Scientist: An aspartate in one loop of the target, a VRR-NUC domain protein from Enterococcaceae, meets both CDR2 and CDR3 of this nanobody.

The target sequence is: MQIENDIENYLIRKTEMLGGLCLKFVSPGRRGVPDRIILIDGKTFFVELKRPGGFLRKDQLKMKEKFEKQGINVYVVDTKQKADVLLNITQQ

The starting binder is: EVQLVESGGGLVQPGGSLRLSCAASGFTISSYGMSWVRQAPGKGLEWIGRIARSGGTYYNPSLQSLVTISRDNSKNTLYLQMNSLRAEDTATYYCARFNFDEPGKAYWGQGTTVTVSS

Folding the sequences together gives this model.
Amino acid sequence: MQIENDIENYLIRKTEMLGGLCLKFVSPGRRGVPDRIILIDGKTFFVELKRPGGFLRKDQLKMKEKFEKQGINVYVVDTKQKADVLLNITQQ
Amino acid sequence: EVQLVESGGGLVQPGGSLRLSCAASGFTISSYGMSWVRQAPGKGLEWIGRIARSGGTYYNPSLQSLVTISRDNSKNTLYLQMNSLRAEDTATYYCARFNFDEPGKAYWGQGTTVTVSS
């Protein structure tokens, strides 16, 4: 079983290995914003980190929908395997 | 139509060097990150490295000293230079266009086979 902090550290490390940035994202006064912003290859997207089997709270789901309405993707990552898929790393 | 065609594979002696090519059509190669991946017989896919849109190169740490990725934008072609080849480098080598707009979706070539043998 993976814990959320372990998955977050994995995502950061792999993003940097690919030459991208994986930064903490905060928006003071706004609930439910994603945990991380990823910048890579001229693309911007966001990640909500969860422990395996975790789910979005209602405020997180609503915020994800607002981001996507603006054309910005928010991905839910709850395993190292999902982080690999997100970052286009071939799984072995 | 997006197409990727690898070439330059073949038989090479241990310790030798080889440069593989990946000719791209249907898109401008410099507009995307491009990757090299290999698959040894009976094994899974192993990521070798990539060249970002910016031209920066990033490598699998286990292979970093052995390979160099480059591109020639005027020829719309990606290259993989491999040095000090060993038997374990025997594989089919693929170029791929991975796209962070749709993670997990990629365009692949058909591959070119490299055999390292005496």

What surrounds that aspartate?

Colleague: It is target D41, numbering sequentially along each chain rather than by an antibody scheme. Nearby on the target lie helical M17, L18 and L87, and strand residues I40, K43, F45 and Y75. All structures and outcomes here are computed predictions about the interface, not measurements.

Scientist: Each step mutates the incumbent, the best binder so far. Tell me whether R50F in CDR2 affects binding.

Colleague: It seems to: predicted binding weakens. R50 forms a salt bridge with target D41 and hydrogen-bonds to the backbone of target L18. Phenylalanine can do neither, which may explain why the variant has no reliable pose.

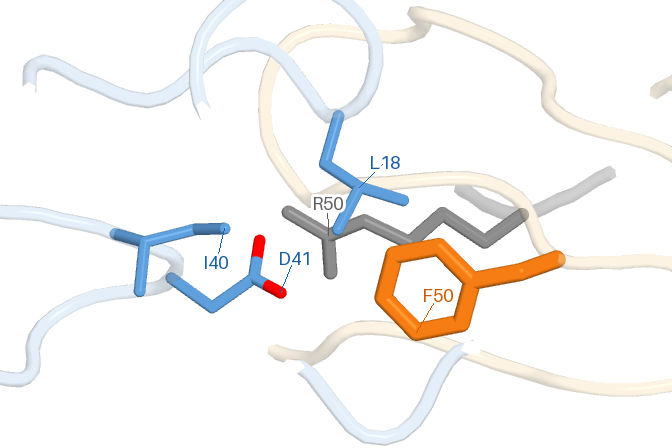
R50F beside target L18, I40 and D41, with the old side chain gray, the new orange and target residues blue. Here and below, any dashes link polar atoms that lie close in one sampled model; a bond that most other predictions lack is treated as absent in the text.

Scientist: Does G33T in CDR1 give better affinity than the incumbent has?

Colleague: No, about equal predicted affinity, so glycine stays. It only grazes target D41, and the threonine variant's placement is too uncertain to interpret.

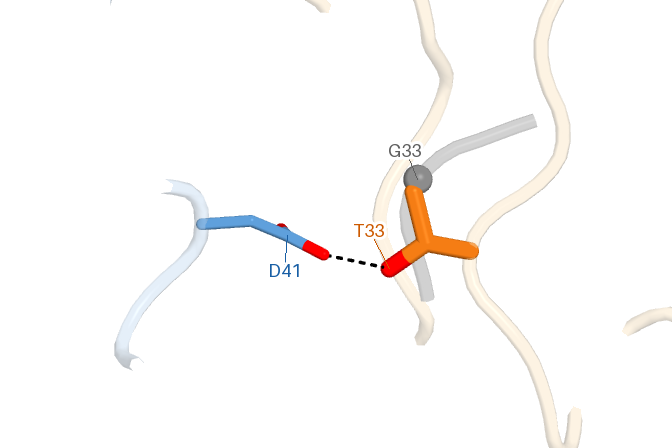
G33T beside target D41.

Scientist: Does Y58V/F100V undermine what the incumbent does well?

Colleague: Yes, it undermines predicted binding. Y58 in CDR2 lies against target L18 and G19, and F100 in CDR3 against target I40, D41, K43 and L87. Valines probably cover less surface, but the pose is uncertain and their effects are not separated.

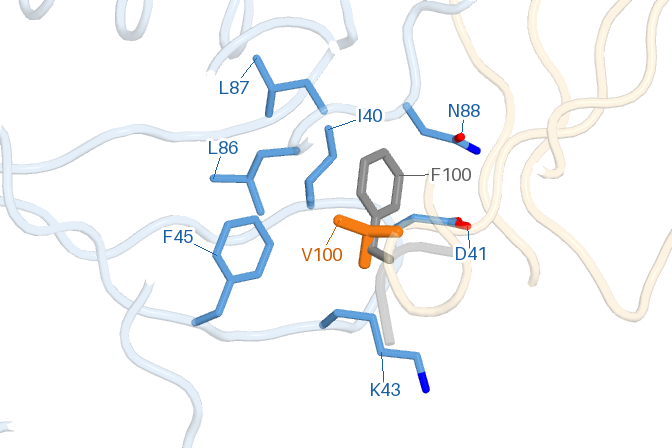
F100V among target I40, D41, K43 and L87.

Scientist: Does the CDR2 variant R53H retain less affinity?

Colleague: No, it is predicted to retain about the same, and is not kept. Arginine's hydrogen bonds with target D41 give way to a faint touch. Binder G104 loses its bond to target N88, while binder W108 gains contact with target Q91, perhaps compensating.

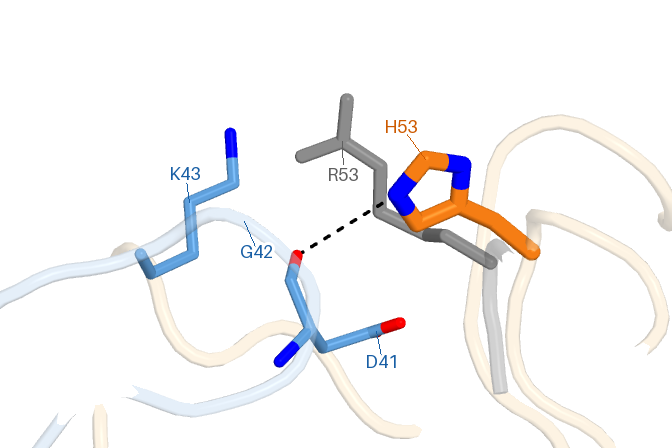
R53H beside target D41, G42 and K43.

Scientist: Briefly: Y58R and binding?

Colleague: Impairs it, in the prediction. A flexible, charged chain probably replaces the ring poorly over target L18 and G19, though no dependable pose emerges.

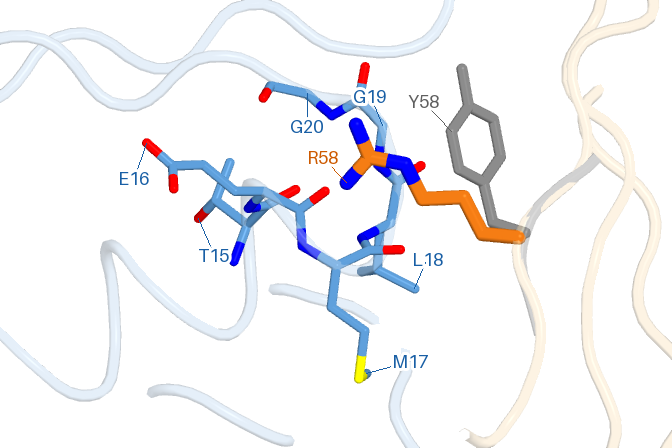
Y58R laid onto the earlier pose, near target M17, L18 and G19.

Scientist: Tell me whether R53N affects binding.

Colleague: It seems to: predicted binding improves greatly, making this the incumbent. The shorter asparagine still hydrogen-bonds to the backbone of target D41. Binder F100 gains target L18, and binder D101 gains packing with target F45 and a hydrogen bond to target N73. Some contacts go, including D101's salt bridge with target K43. The benefit may come from CDR3 resettling.

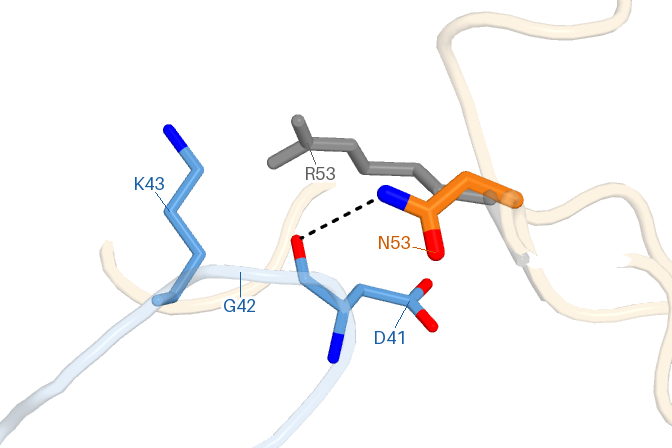
R53N beside target D41, G42 and K43.

Scientist: Does D101Y/P103S in CDR3 give better affinity?

Colleague: No, far poorer predicted affinity, with no trustworthy pose. D101 hydrogen-bonds to target N73 and Y75, and P103 rests on that same tyrosine. Disrupting those bonds or loosening the loop could be responsible.

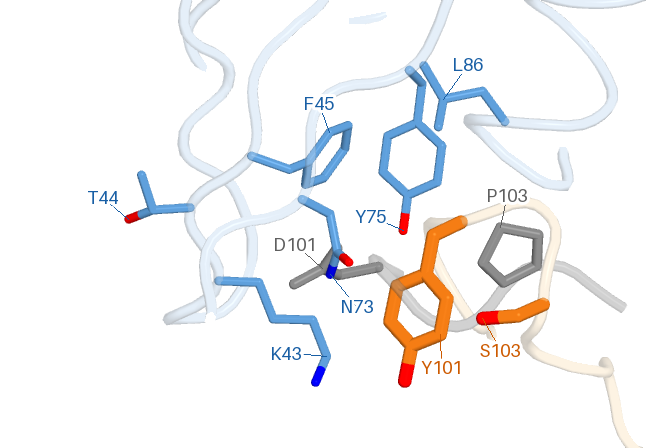
D101Y/P103S near target K43, F45, N73 and Y75.

Scientist: Does N53R/G56S in CDR2 undermine the incumbent?

Colleague: Yes, modelled binding falls. Arginine recovers its earlier bonds with target D41, and position 56 makes no lasting contact either way. The contacts do not explain the decline.

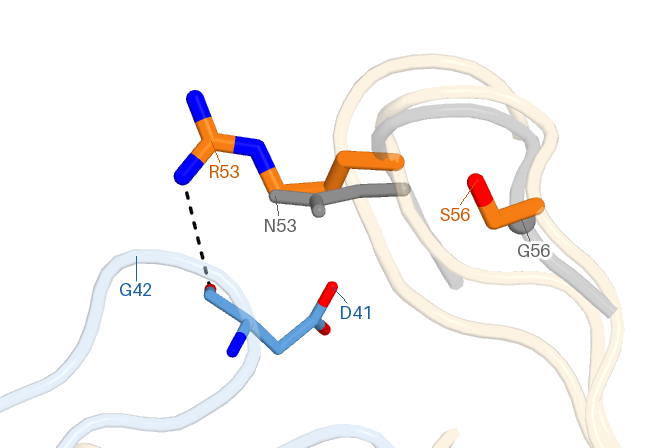
N53R/G56S with target D41 and G42.

Scientist: Does the Y58D variant retain less affinity?

Colleague: Yes, far less is predicted, and its placement is unresolved. Aspartate would put a short, charged group where the ring covers nonpolar target L18, plausibly a costly exchange.

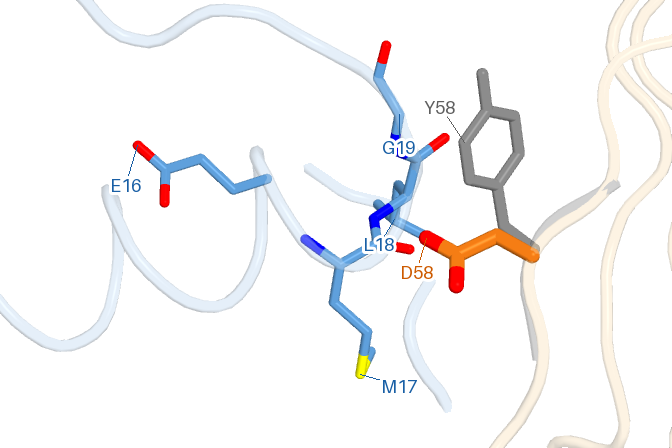
Y58D laid onto the earlier pose, near target E16, L18 and G19.

Scientist: Briefly: A52N in CDR2 and binding?

Colleague: Impairs it, as modelled. Either residue merely brushes target D41, but binder F100 loses target L18, and binder D101 trades target F45 and N73 for its old salt bridge. That reverses much of the R53N rearrangement, suggesting an indirect effect.

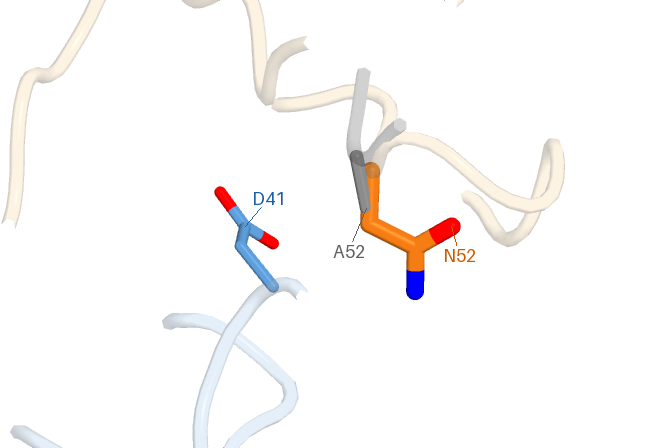
A52N beside target D41.

Scientist: Tell me whether D101E affects binding.

Colleague: It seems to: computed binding weakens. Glutamate keeps hydrogen bonds to target N73 and Y75 but stops packing against target K43, and binder P103 leaves target Y75. The charge is unchanged, so length probably matters.

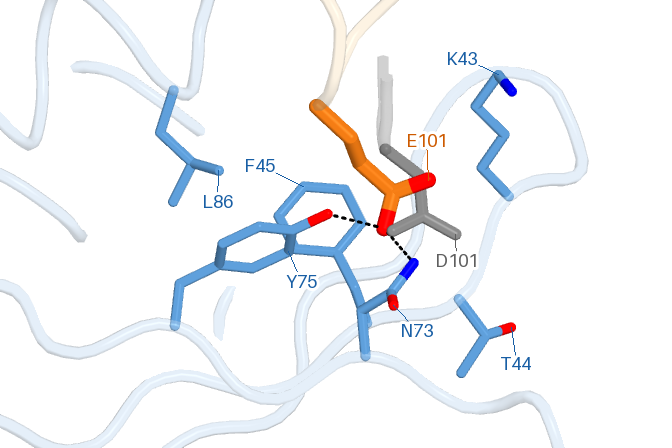
D101E among target K43, F45, N73 and Y75.

Scientist: Does G33R give better affinity?

Colleague: No, poorer predicted affinity. Arginine adds a salt bridge and a hydrogen bond with target D41, but the binder shifts, and its R50 and Y58 lose target L18. The new pairing apparently costs more than it brings.

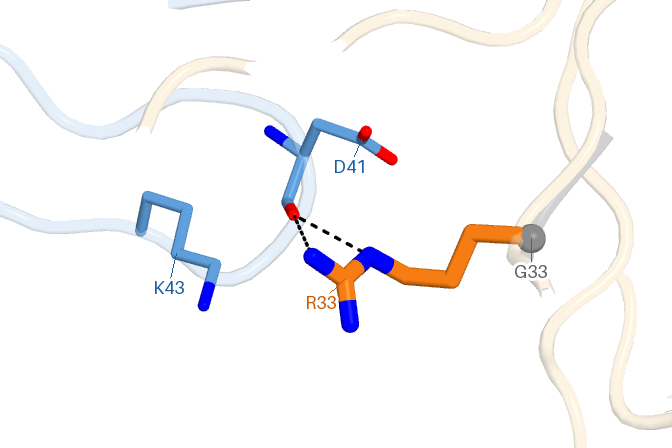
G33R near target D41 and K43, with the old binder laid onto the new pose.

Scientist: Does F100Q undermine the incumbent?

Colleague: Yes, predicted binding drops sharply, with no settled pose. The ring sits among target L18, I40 and L87, nonpolar neighbours that a polar amide probably suits badly.

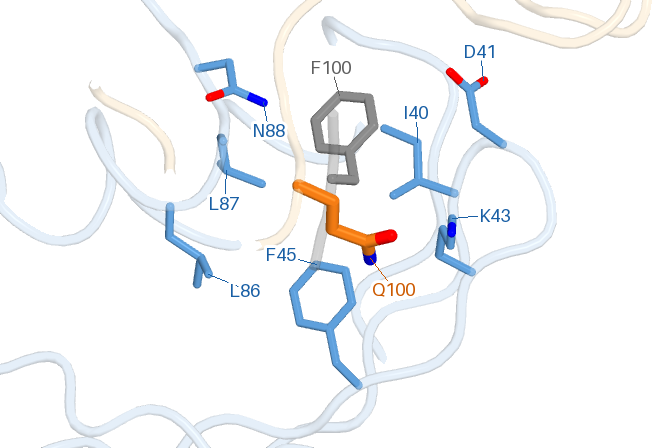
F100Q laid onto the earlier pose, among target I40, F45 and L87.

Scientist: Does the Y58L variant retain less affinity?

Colleague: Yes, less is predicted. Leucine touches target G19 but misses target L18, which binder R50 and F100 also stop packing against as the pose moves. Hydrophobicity alone seems insufficient here.

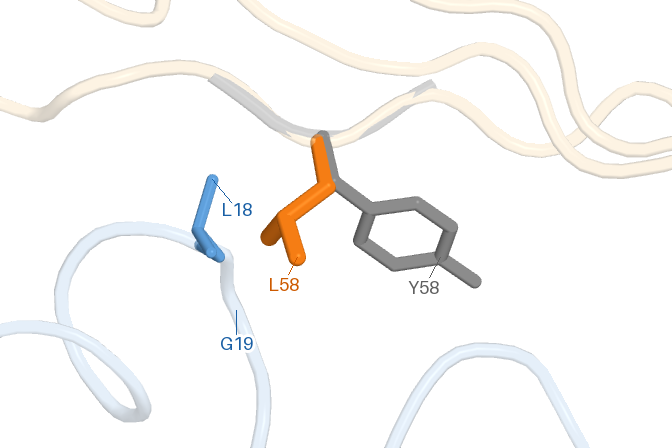
Y58L beside target L18 and G19, with the old binder laid onto the new pose.

Scientist: Briefly: I29F in CDR1 and binding?

Colleague: Impairs it severely, by prediction. I29 has no persistent target contact and the variant cannot be placed reliably, so contacts offer no explanation. The larger ring might disturb the binder's own packing.

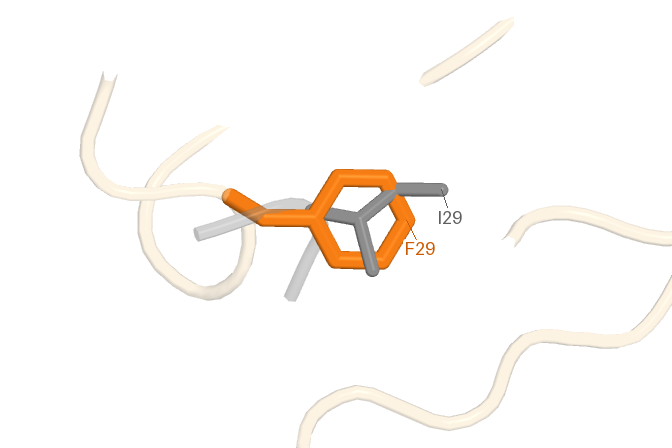
I29F, with no target residue close enough to draw.

Scientist: Tell me whether F98N/A106V in CDR3 affects binding.

Colleague: It seems to: predicted binding improves, and both mutations carry forward. Position 98 eases off target N88, while V106 and binder F100 now pack against it. F100 also reaches target F45. Neither mutation can be credited alone.

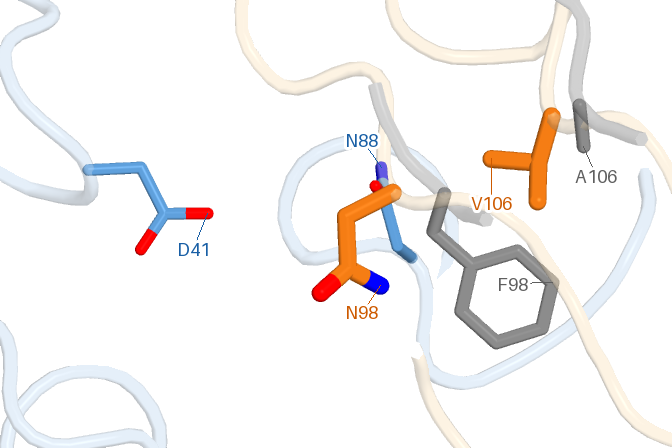
F98N/A106V with target D41 and N88.

Scientist: Does N53R alone give better affinity than this incumbent has?

Colleague: No, far poorer predicted affinity, without a convincing pose. N53 now only skims target D41, so arginine's bulk or charge is a likelier cause than any lost bond.

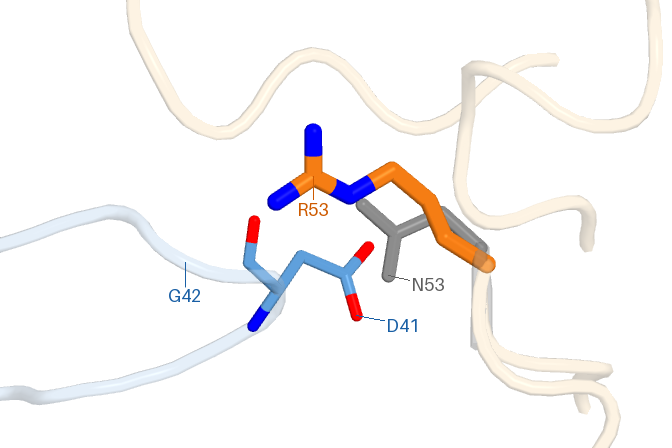
N53R laid onto the earlier pose, near target D41 and G42.

Scientist: Does V106S undermine the incumbent?

Colleague: No, it builds on it with a large predicted gain, and is kept. Serine gives up valine's packing against target N88 and hardly reaches target Q91. Meanwhile, target K43 gains a salt bridge from binder E102 and a hydrogen bond with binder F100's backbone, and binder D101's side chain bonds to target Y75 again. Other contacts are lost, but the small polar residue may let CDR3 sit better.

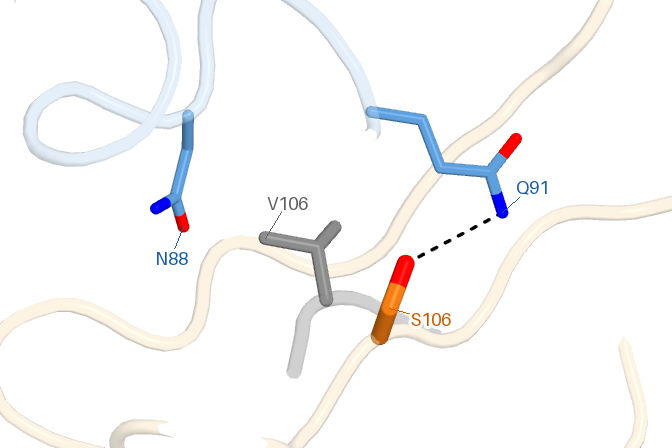
V106S near target N88 and Q91.

Scientist: Which design is best overall?

Colleague: The one carrying R53N/F98N/A106S, predicted to bind far better than the start, with a confidently modelled interface.

Its sequence is: EVQLVESGGGLVQPGGSLRLSCAASGFTISSYGMSWVRQAPGKGLEWIGRIANSGGTYYNPSLQSLVTISRDNSKNTLYLQMNSLRAEDTATYYCARNNFDEPGKSYWGQGTTVTVSS

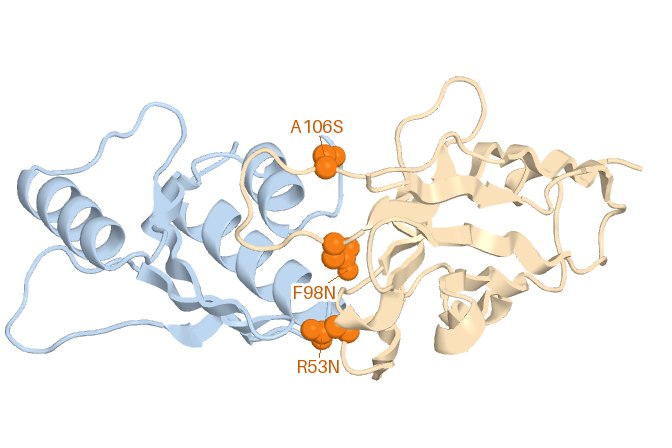
The whole final complex, target pale blue and binder pale orange, with side chains that differ from the start as orange spheres.

Scientist: What does this target want from a binder?

Colleague: The predictions favor aromatic cover of its nonpolar surface: Y58 over target L18 and G19, and F100 against target I40 and L87. Framework W47 also covers target M17 and L18, though no step tests it. They favor R50 linking target D41 to the L18 backbone, a short acid at 101 bonding to target N73 and Y75, and, in the best design, E102 pairing with target K43.

Around those positions, they favor compact polar residues: asparagine at 53, and serine at 106 alongside N98. They disfavor replacing the rings at 58 and 100, lengthening the acid at 101, adding bulk at 29 or 52, and placing arginine at 33 or 53, even when it adds bonds to target D41.